# Side-chain requirements for an antibody against a basic site on lp_2058

The UPF0213 protein lp_2058, from Lactobacillales, presents a site where lysines and arginines lie among polar groups and a few hydrophobic side chains. Covering such a surface strips water from charges and exposed backbone, and a binder must repay that cost with interactions of its own. Variants of an antibody Fv were compared against this site.

Target sequence: MASTSKPAASTTAIKKYYFYVLLCADQTLYGGFTDNLQRRLATHNAGKGAKYTRVRSRRPLQLIYHETFTDKSSALKAEYAFKHQSRAAKLKYLSAHDVKI

Starting design: VH: QVQLQQSGPRLVRPSQTLSLTCAISGDSISSGGNNLSWIRQSPSRGLEWLGRTLVKFSGSNDYAVSVKSRITVNPDTSRNQFTLQLNSVTPEDTALYYCARMGGGQSDDSSYFDYWGQGTLVTVSS VL: QSALTQPASVSGSPGQSITISCTGTSSDIGDYDLVSWYQQHPDKAPKVLLYEVSKRPSGVSSRFSGSKSGNTASLTISGLQAEDQADYHCSSDAEEVPYVFGGGTKLTVL

All structures and outcomes came from computational prediction, not measurement, and real binding may differ. Each round tested one replacement in the working design, the best variant up to that point. Numbering is sequential along each chain. Antibody residues are labelled heavy or light, and all others belong to the target.

## 1. Heavy glycine 104 to valine

The first round changed heavy glycine 104 to valine in CDR-H3, where the glycine had only grazed target Gln27. The variant was predicted to gain affinity and became the working design. Valine packed against target Gln27 and Arg87, suggesting that its branched hydrocarbon filled space beside the methylene groups of these polar residues.

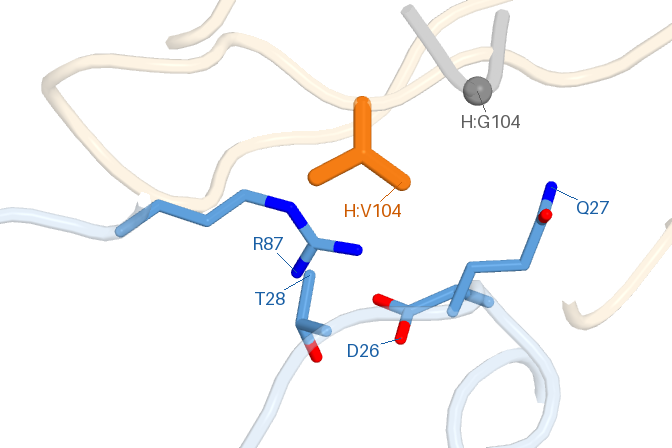
Heavy glycine 104 to valine, with the old side chain gray, the new one orange, and target Asp26, Gln27, Thr28 and Arg87 blue. Dashes in these pictures mark polar contacts in a single prediction; a bond that most other predictions lack is treated as absent in the text.

## 2. Light proline 98 to threonine

Changing light proline 98 to threonine altered a CDR-L3 residue that rested on target Arg56 and Ser57. The modelled complex bound far less tightly than that of the working design. No reliable pose emerged, but the proline ring may have supplied both packing surface and a restraint on the loop.

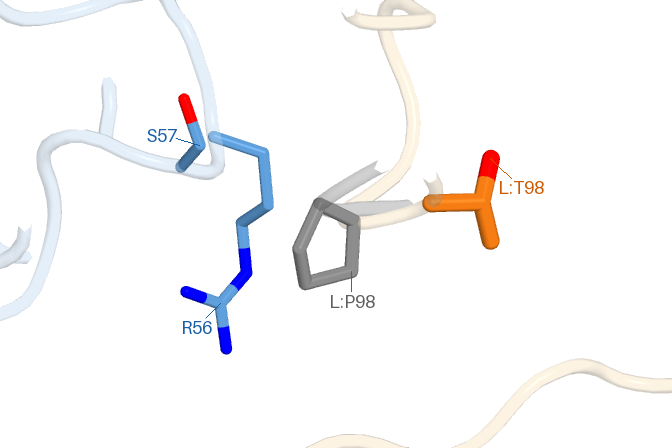
Light proline 98 to threonine, with target Arg56 and Ser57.

## 3. Heavy glycine 33 to lysine

In CDR-H1, heavy glycine 33, which only brushed target Gln27, was changed to lysine. Predicted binding stayed about level, and glycine was retained. Heavy Lys33 and Asn34 both formed backbone hydrogen bonds to target Gln27, while the added side chain apparently found no partner.

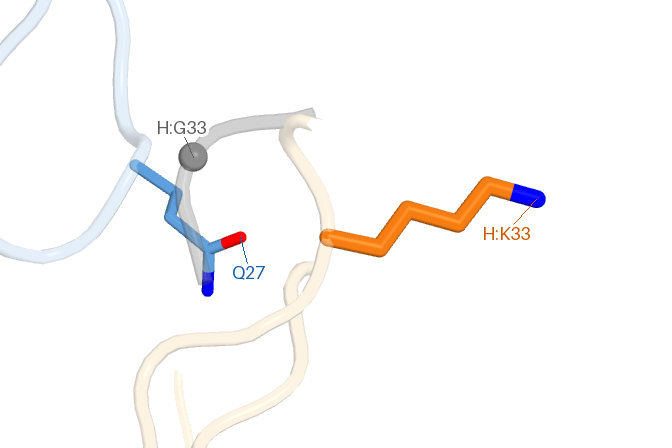
Heavy glycine 33 to lysine near target Gln27, with the old binder laid onto the new pose.

## 4. Heavy aspartate 109 to threonine

This round changed heavy aspartate 109 to threonine in CDR-H3. The aspartate had paired with target Arg87 at the start, but in the working design it merely skimmed Thr28 and Tyr52. The variant gained computed affinity and was carried forward. Heavy Thr109 made a backbone hydrogen bond to target Arg58, so shedding a poorly paired charge may have let the loop settle more favorably.

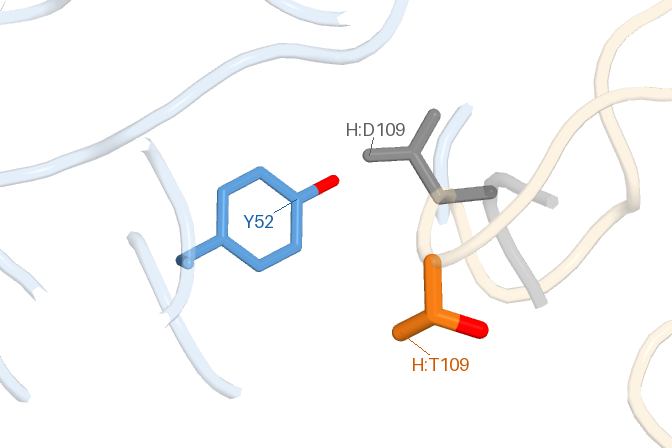
Heavy aspartate 109 to threonine near target Tyr52, with the old binder laid onto the new pose.

## 5. Heavy serine 111 to tyrosine

Heavy serine 111, a CDR-H3 residue in marginal contact with target Asp26, was changed to tyrosine. The complex was predicted to bind less tightly, and serine stayed. Tyrosine engaged Asp26 no better, while light Asp93 lost its packing on target Ser57 and its proximity to Asp26. The large ring may have disturbed neighboring CDR-L3.

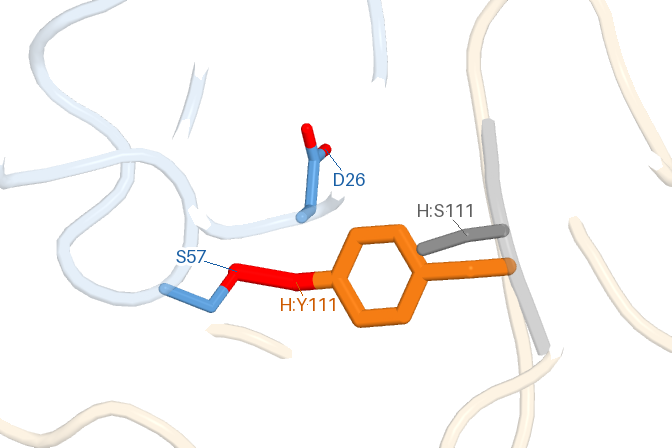
Heavy serine 111 to tyrosine, with target Asp26 and Ser57.

## 6. Heavy asparagine 35 to aspartate

Heavy asparagine 35, in CDR-H1, was changed to aspartate. It had hydrogen-bonded to the backbone of target Ala25 and met Gln27 through packing and a backbone hydrogen bond. Predicted binding dropped sharply. Aspartate held no stable contact, the pose shifted, and heavy Arg52, Phe57 and Met102 lost interactions. A carboxylate cannot replace an amide as a hydrogen-bond donor, and nearby target Asp26 may also have repelled it.

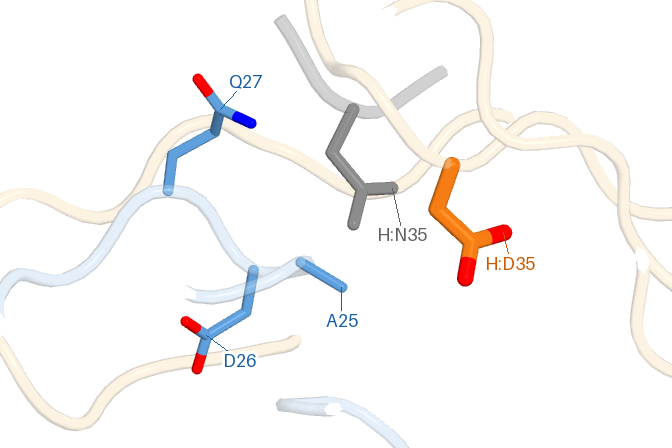
Heavy asparagine 35 to aspartate, with target Ala25, Asp26 and Gln27.

## 7. Heavy aspartate 108 to leucine

In CDR-H3, heavy aspartate 108 was changed to leucine. It had formed salt bridges with target Arg87 and Lys90, lain against Thr28 and Leu29, and hydrogen-bonded to the Leu29 backbone. The variant suffered a large loss of predicted affinity. Leucine still packed against both basic residues and made a backbone hydrogen bond to target Tyr52, but this apparently could not substitute for the carboxylate's interactions.

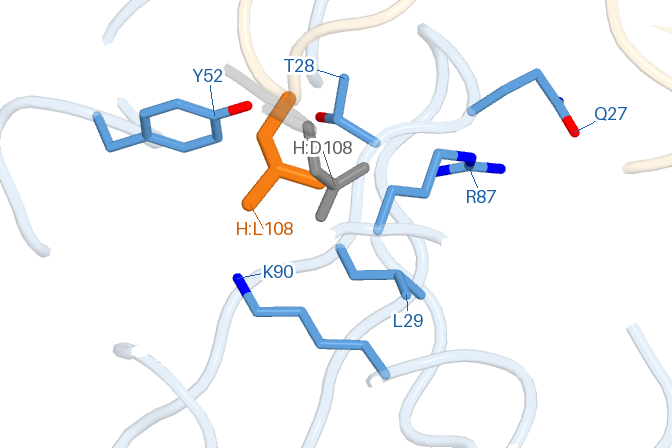
Heavy aspartate 108 to leucine, with target Thr28, Leu29, Tyr52, Arg87 and Lys90.

## 8. Light aspartate 31 to glycine

Light aspartate 31, whose backbone hydrogen-bonded to target Lys51 from CDR-L1, was changed to glycine. The modelled complex bound more tightly, and the replacement was kept. The backbone bond survived, while light Asp93 lost its packing on target Ser57. These contacts did not explain the gain, although glycine may have eased the loop's conformation.

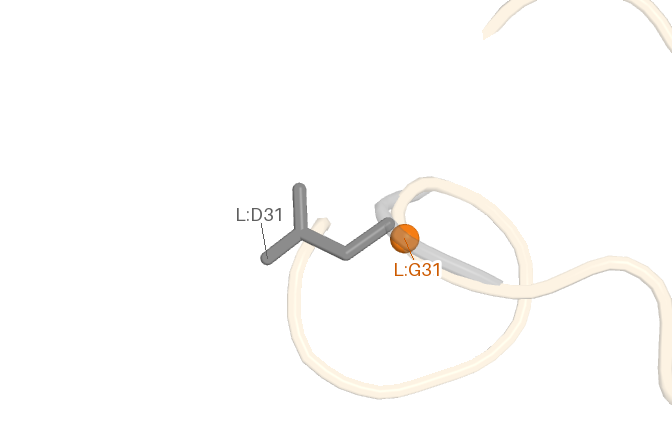
Light aspartate 31 to glycine, with no target residue near enough to be drawn.

## 9. Heavy arginine 52 to threonine

In CDR-H2, heavy arginine 52 was changed to threonine. Although close to the like charge of target Arg56, it had hydrogen-bonded to the backbones of Ser57 and Arg59 and rested against Ser57. Computed binding fell steeply, and no dependable pose was found. Threonine was probably too short to reach those backbone carbonyls.

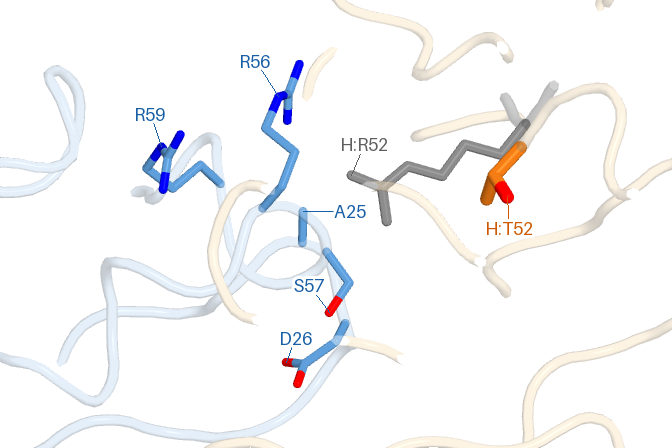
Heavy arginine 52 to threonine, laid onto the earlier design's pose, with target Arg56, Ser57 and Arg59.

## 10. Heavy lysine 56 to asparagine

Heavy lysine 56, also in CDR-H2, was changed to asparagine. It had lain against target Ile101 and bonded to that residue's backbone, while its own backbone bonded to Gln62. The variant roughly kept its predicted affinity and was not adopted. Asparagine made no lasting contact and heavy Arg52 lost its hold on target Ser57, but new contacts from heavy Asn35, heavy Met102 and light Asp93 may have compensated.

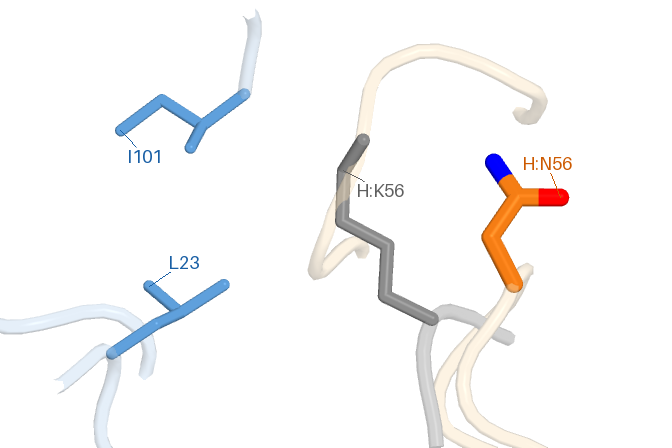
Heavy lysine 56 to asparagine, with target Leu23 and Ile101.

## 11. Light alanine 94 to tyrosine

In CDR-L3, light alanine 94, which shared a backbone-to-backbone hydrogen bond with target Arg56, was changed to tyrosine. The complex was expected to bind less tightly than that of the working design. The bond persisted, but heavy Asn34 and Lys56 lost their backbone bonds to target Gln27 and Gln62. The added bulk may have altered how the Fv sat.

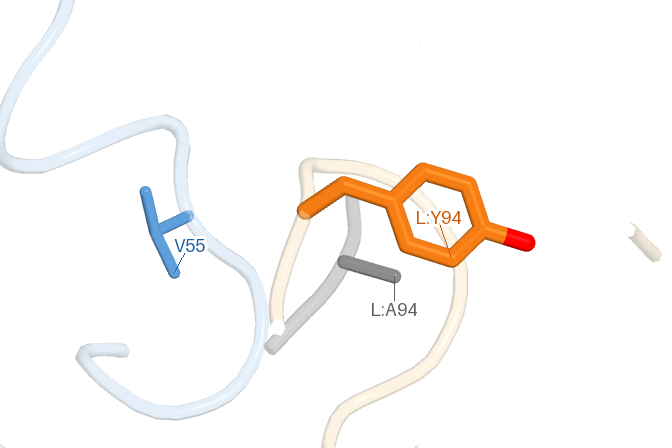
Light alanine 94 to tyrosine, with target Val55.

## 12. Light alanine 94 to lysine

The next replacement, light alanine 94 to lysine, involved the same backbone partner of target Arg56. Modelled binding dropped greatly. The hydrogen bond again remained, and heavy Asp108 lost its packing on target Lys90, a small change for so large an effect. Lysine plausibly added charge repulsion to the cost of bulk beside this arginine-rich stretch.

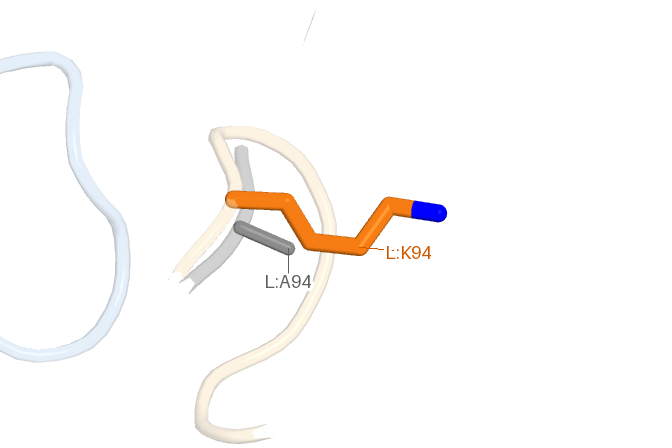
Light alanine 94 to lysine, with no target residue near enough to be drawn.

## 13. Heavy leucine 54 to valine

Heavy leucine 54, which sat against target Ala25 and Pro60 from CDR-H2, was changed to valine. The variant retained about the same computed affinity, and leucine stayed. Valine packed against target Gln27 instead, while heavy Asn34 and Asn35 lost contacts. The position seemed to tolerate a shorter aliphatic group, although why those losses cost so little was unclear.

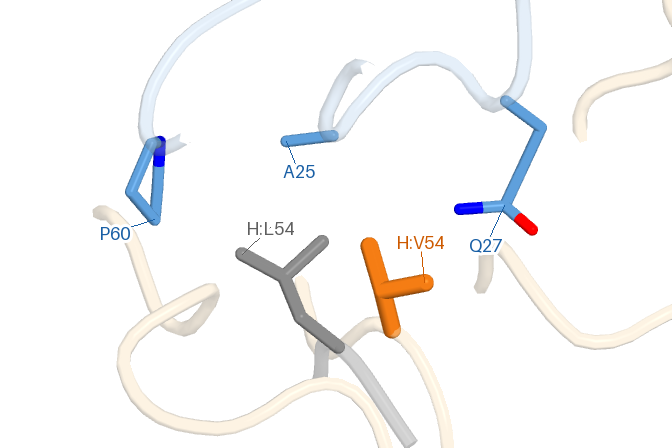
Heavy leucine 54 to valine, with target Ala25, Gln27 and Pro60.

## 14. Heavy serine 111 to isoleucine

Heavy serine 111, still only grazing target Asp26, was changed to isoleucine. The predicted complex bound about as tightly as before, leaving the working design unchanged. Isoleucine likewise hardly met the target. Contacts gained by heavy Arg52, heavy Ser60 and light Asp93 may have balanced those lost by heavy Asn34 and Asn35.

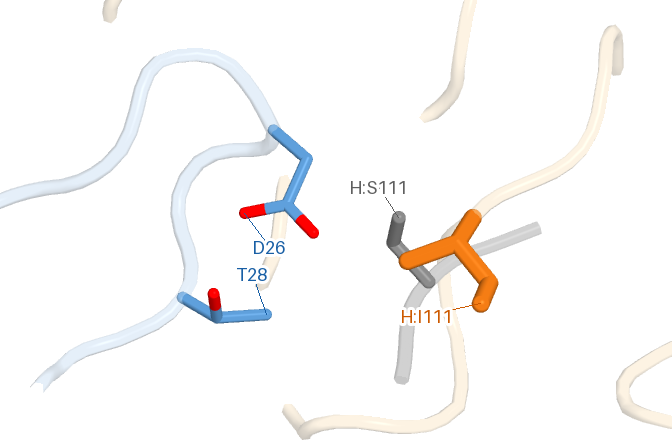
Heavy serine 111 to isoleucine, with target Asp26 and Thr28.

## 15. Heavy serine 111 to glycine

Changing heavy serine 111 to glycine removed the side chain at this faint contact with target Asp26. Predicted binding dropped. Glycine had no consistent partner, and contacts were lost at heavy Asn35, Lys56 and Gln106. Together, the variants here suggested a role in supporting CDR-H3, with glycine too flexible, tyrosine too large and isoleucine acceptable.

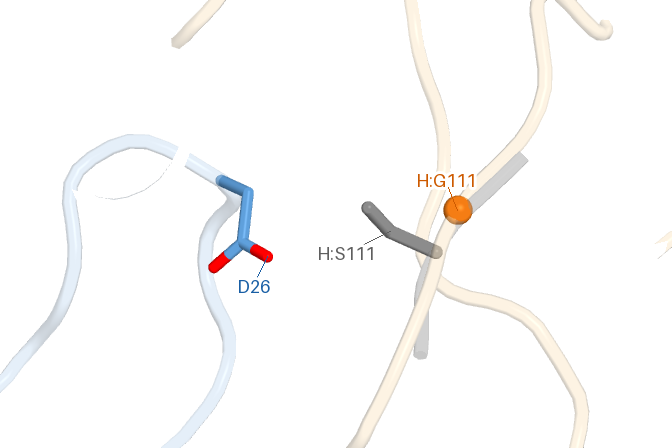
Heavy serine 111 to glycine, with target Asp26.

## 16. Heavy arginine 52 to tyrosine

Heavy arginine 52, the hydrogen-bond donor to the target backbone at Ser57 and Arg59, was changed to tyrosine. The variant was predicted to lose much of its affinity and could not be placed reliably. Since both threonine and tyrosine fared poorly, the position probably depended on arginine's combination of reach and multiple donors.

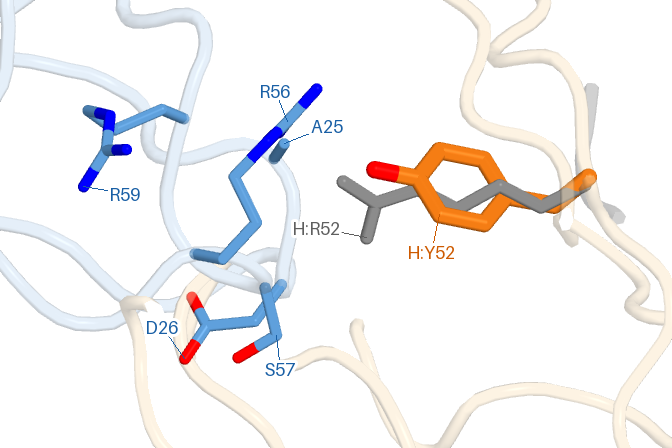
Heavy arginine 52 to tyrosine, laid onto the earlier design's pose, with target Arg56, Ser57 and Arg59.

## The resulting design and the preferences of the site

The best design was that of round 8, which combined heavy glycine 104 to valine, heavy aspartate 109 to threonine and light aspartate 31 to glycine. It was predicted to bind far better than the start, with a confidently modelled interface.

Final design: VH: QVQLQQSGPRLVRPSQTLSLTCAISGDSISSGGNNLSWIRQSPSRGLEWLGRTLVKFSGSNDYAVSVKSRITVNPDTSRNQFTLQLNSVTPEDTALYYCARMGVGQSDTSSYFDYWGQGTLVTVSS VL: QSALTQPASVSGSPGQSITISCTGTSSDIGGYDLVSWYQQHPDKAPKVLLYEVSKRPSGVSSRFSGSKSGNTASLTISGLQAEDQADYHCSSDAEEVPYVFGGGTKLTVL

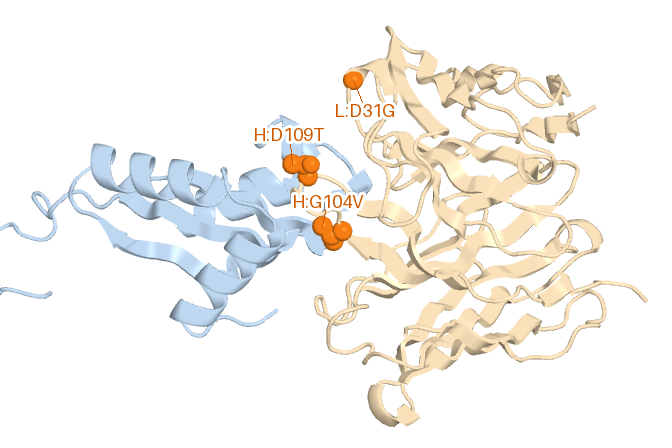
The whole final complex, with the target pale blue, the binder pale orange, and side chains that differ from the start as orange spheres.

The predictions favored precisely placed polar groups: an acid at heavy 108 for target Arg87 and Lys90, an arginine at heavy 52 for the Ser57 and Arg59 backbone, and an amide at heavy 35 for the Ala25 backbone. Negative charge was not useful everywhere on this basic surface, since threonine at heavy 109 and glycine at light 31 were both preferred to aspartate.

For packing, they favored valine at heavy 104 and proline at light 98, and accepted leucine or valine at heavy 54. Heavy Phe57 covered the patch around target Leu23, Pro60 and Leu61, and light Tyr32 and Leu34 met target Val55, although these were never varied. Heavy 33 and 56 tolerated the replacements tried. The predictions argued against bulk or positive charge at light 94, an acid at heavy 35, tyrosine or glycine at heavy 111, and giving up the charged side chains at heavy 52 and 108.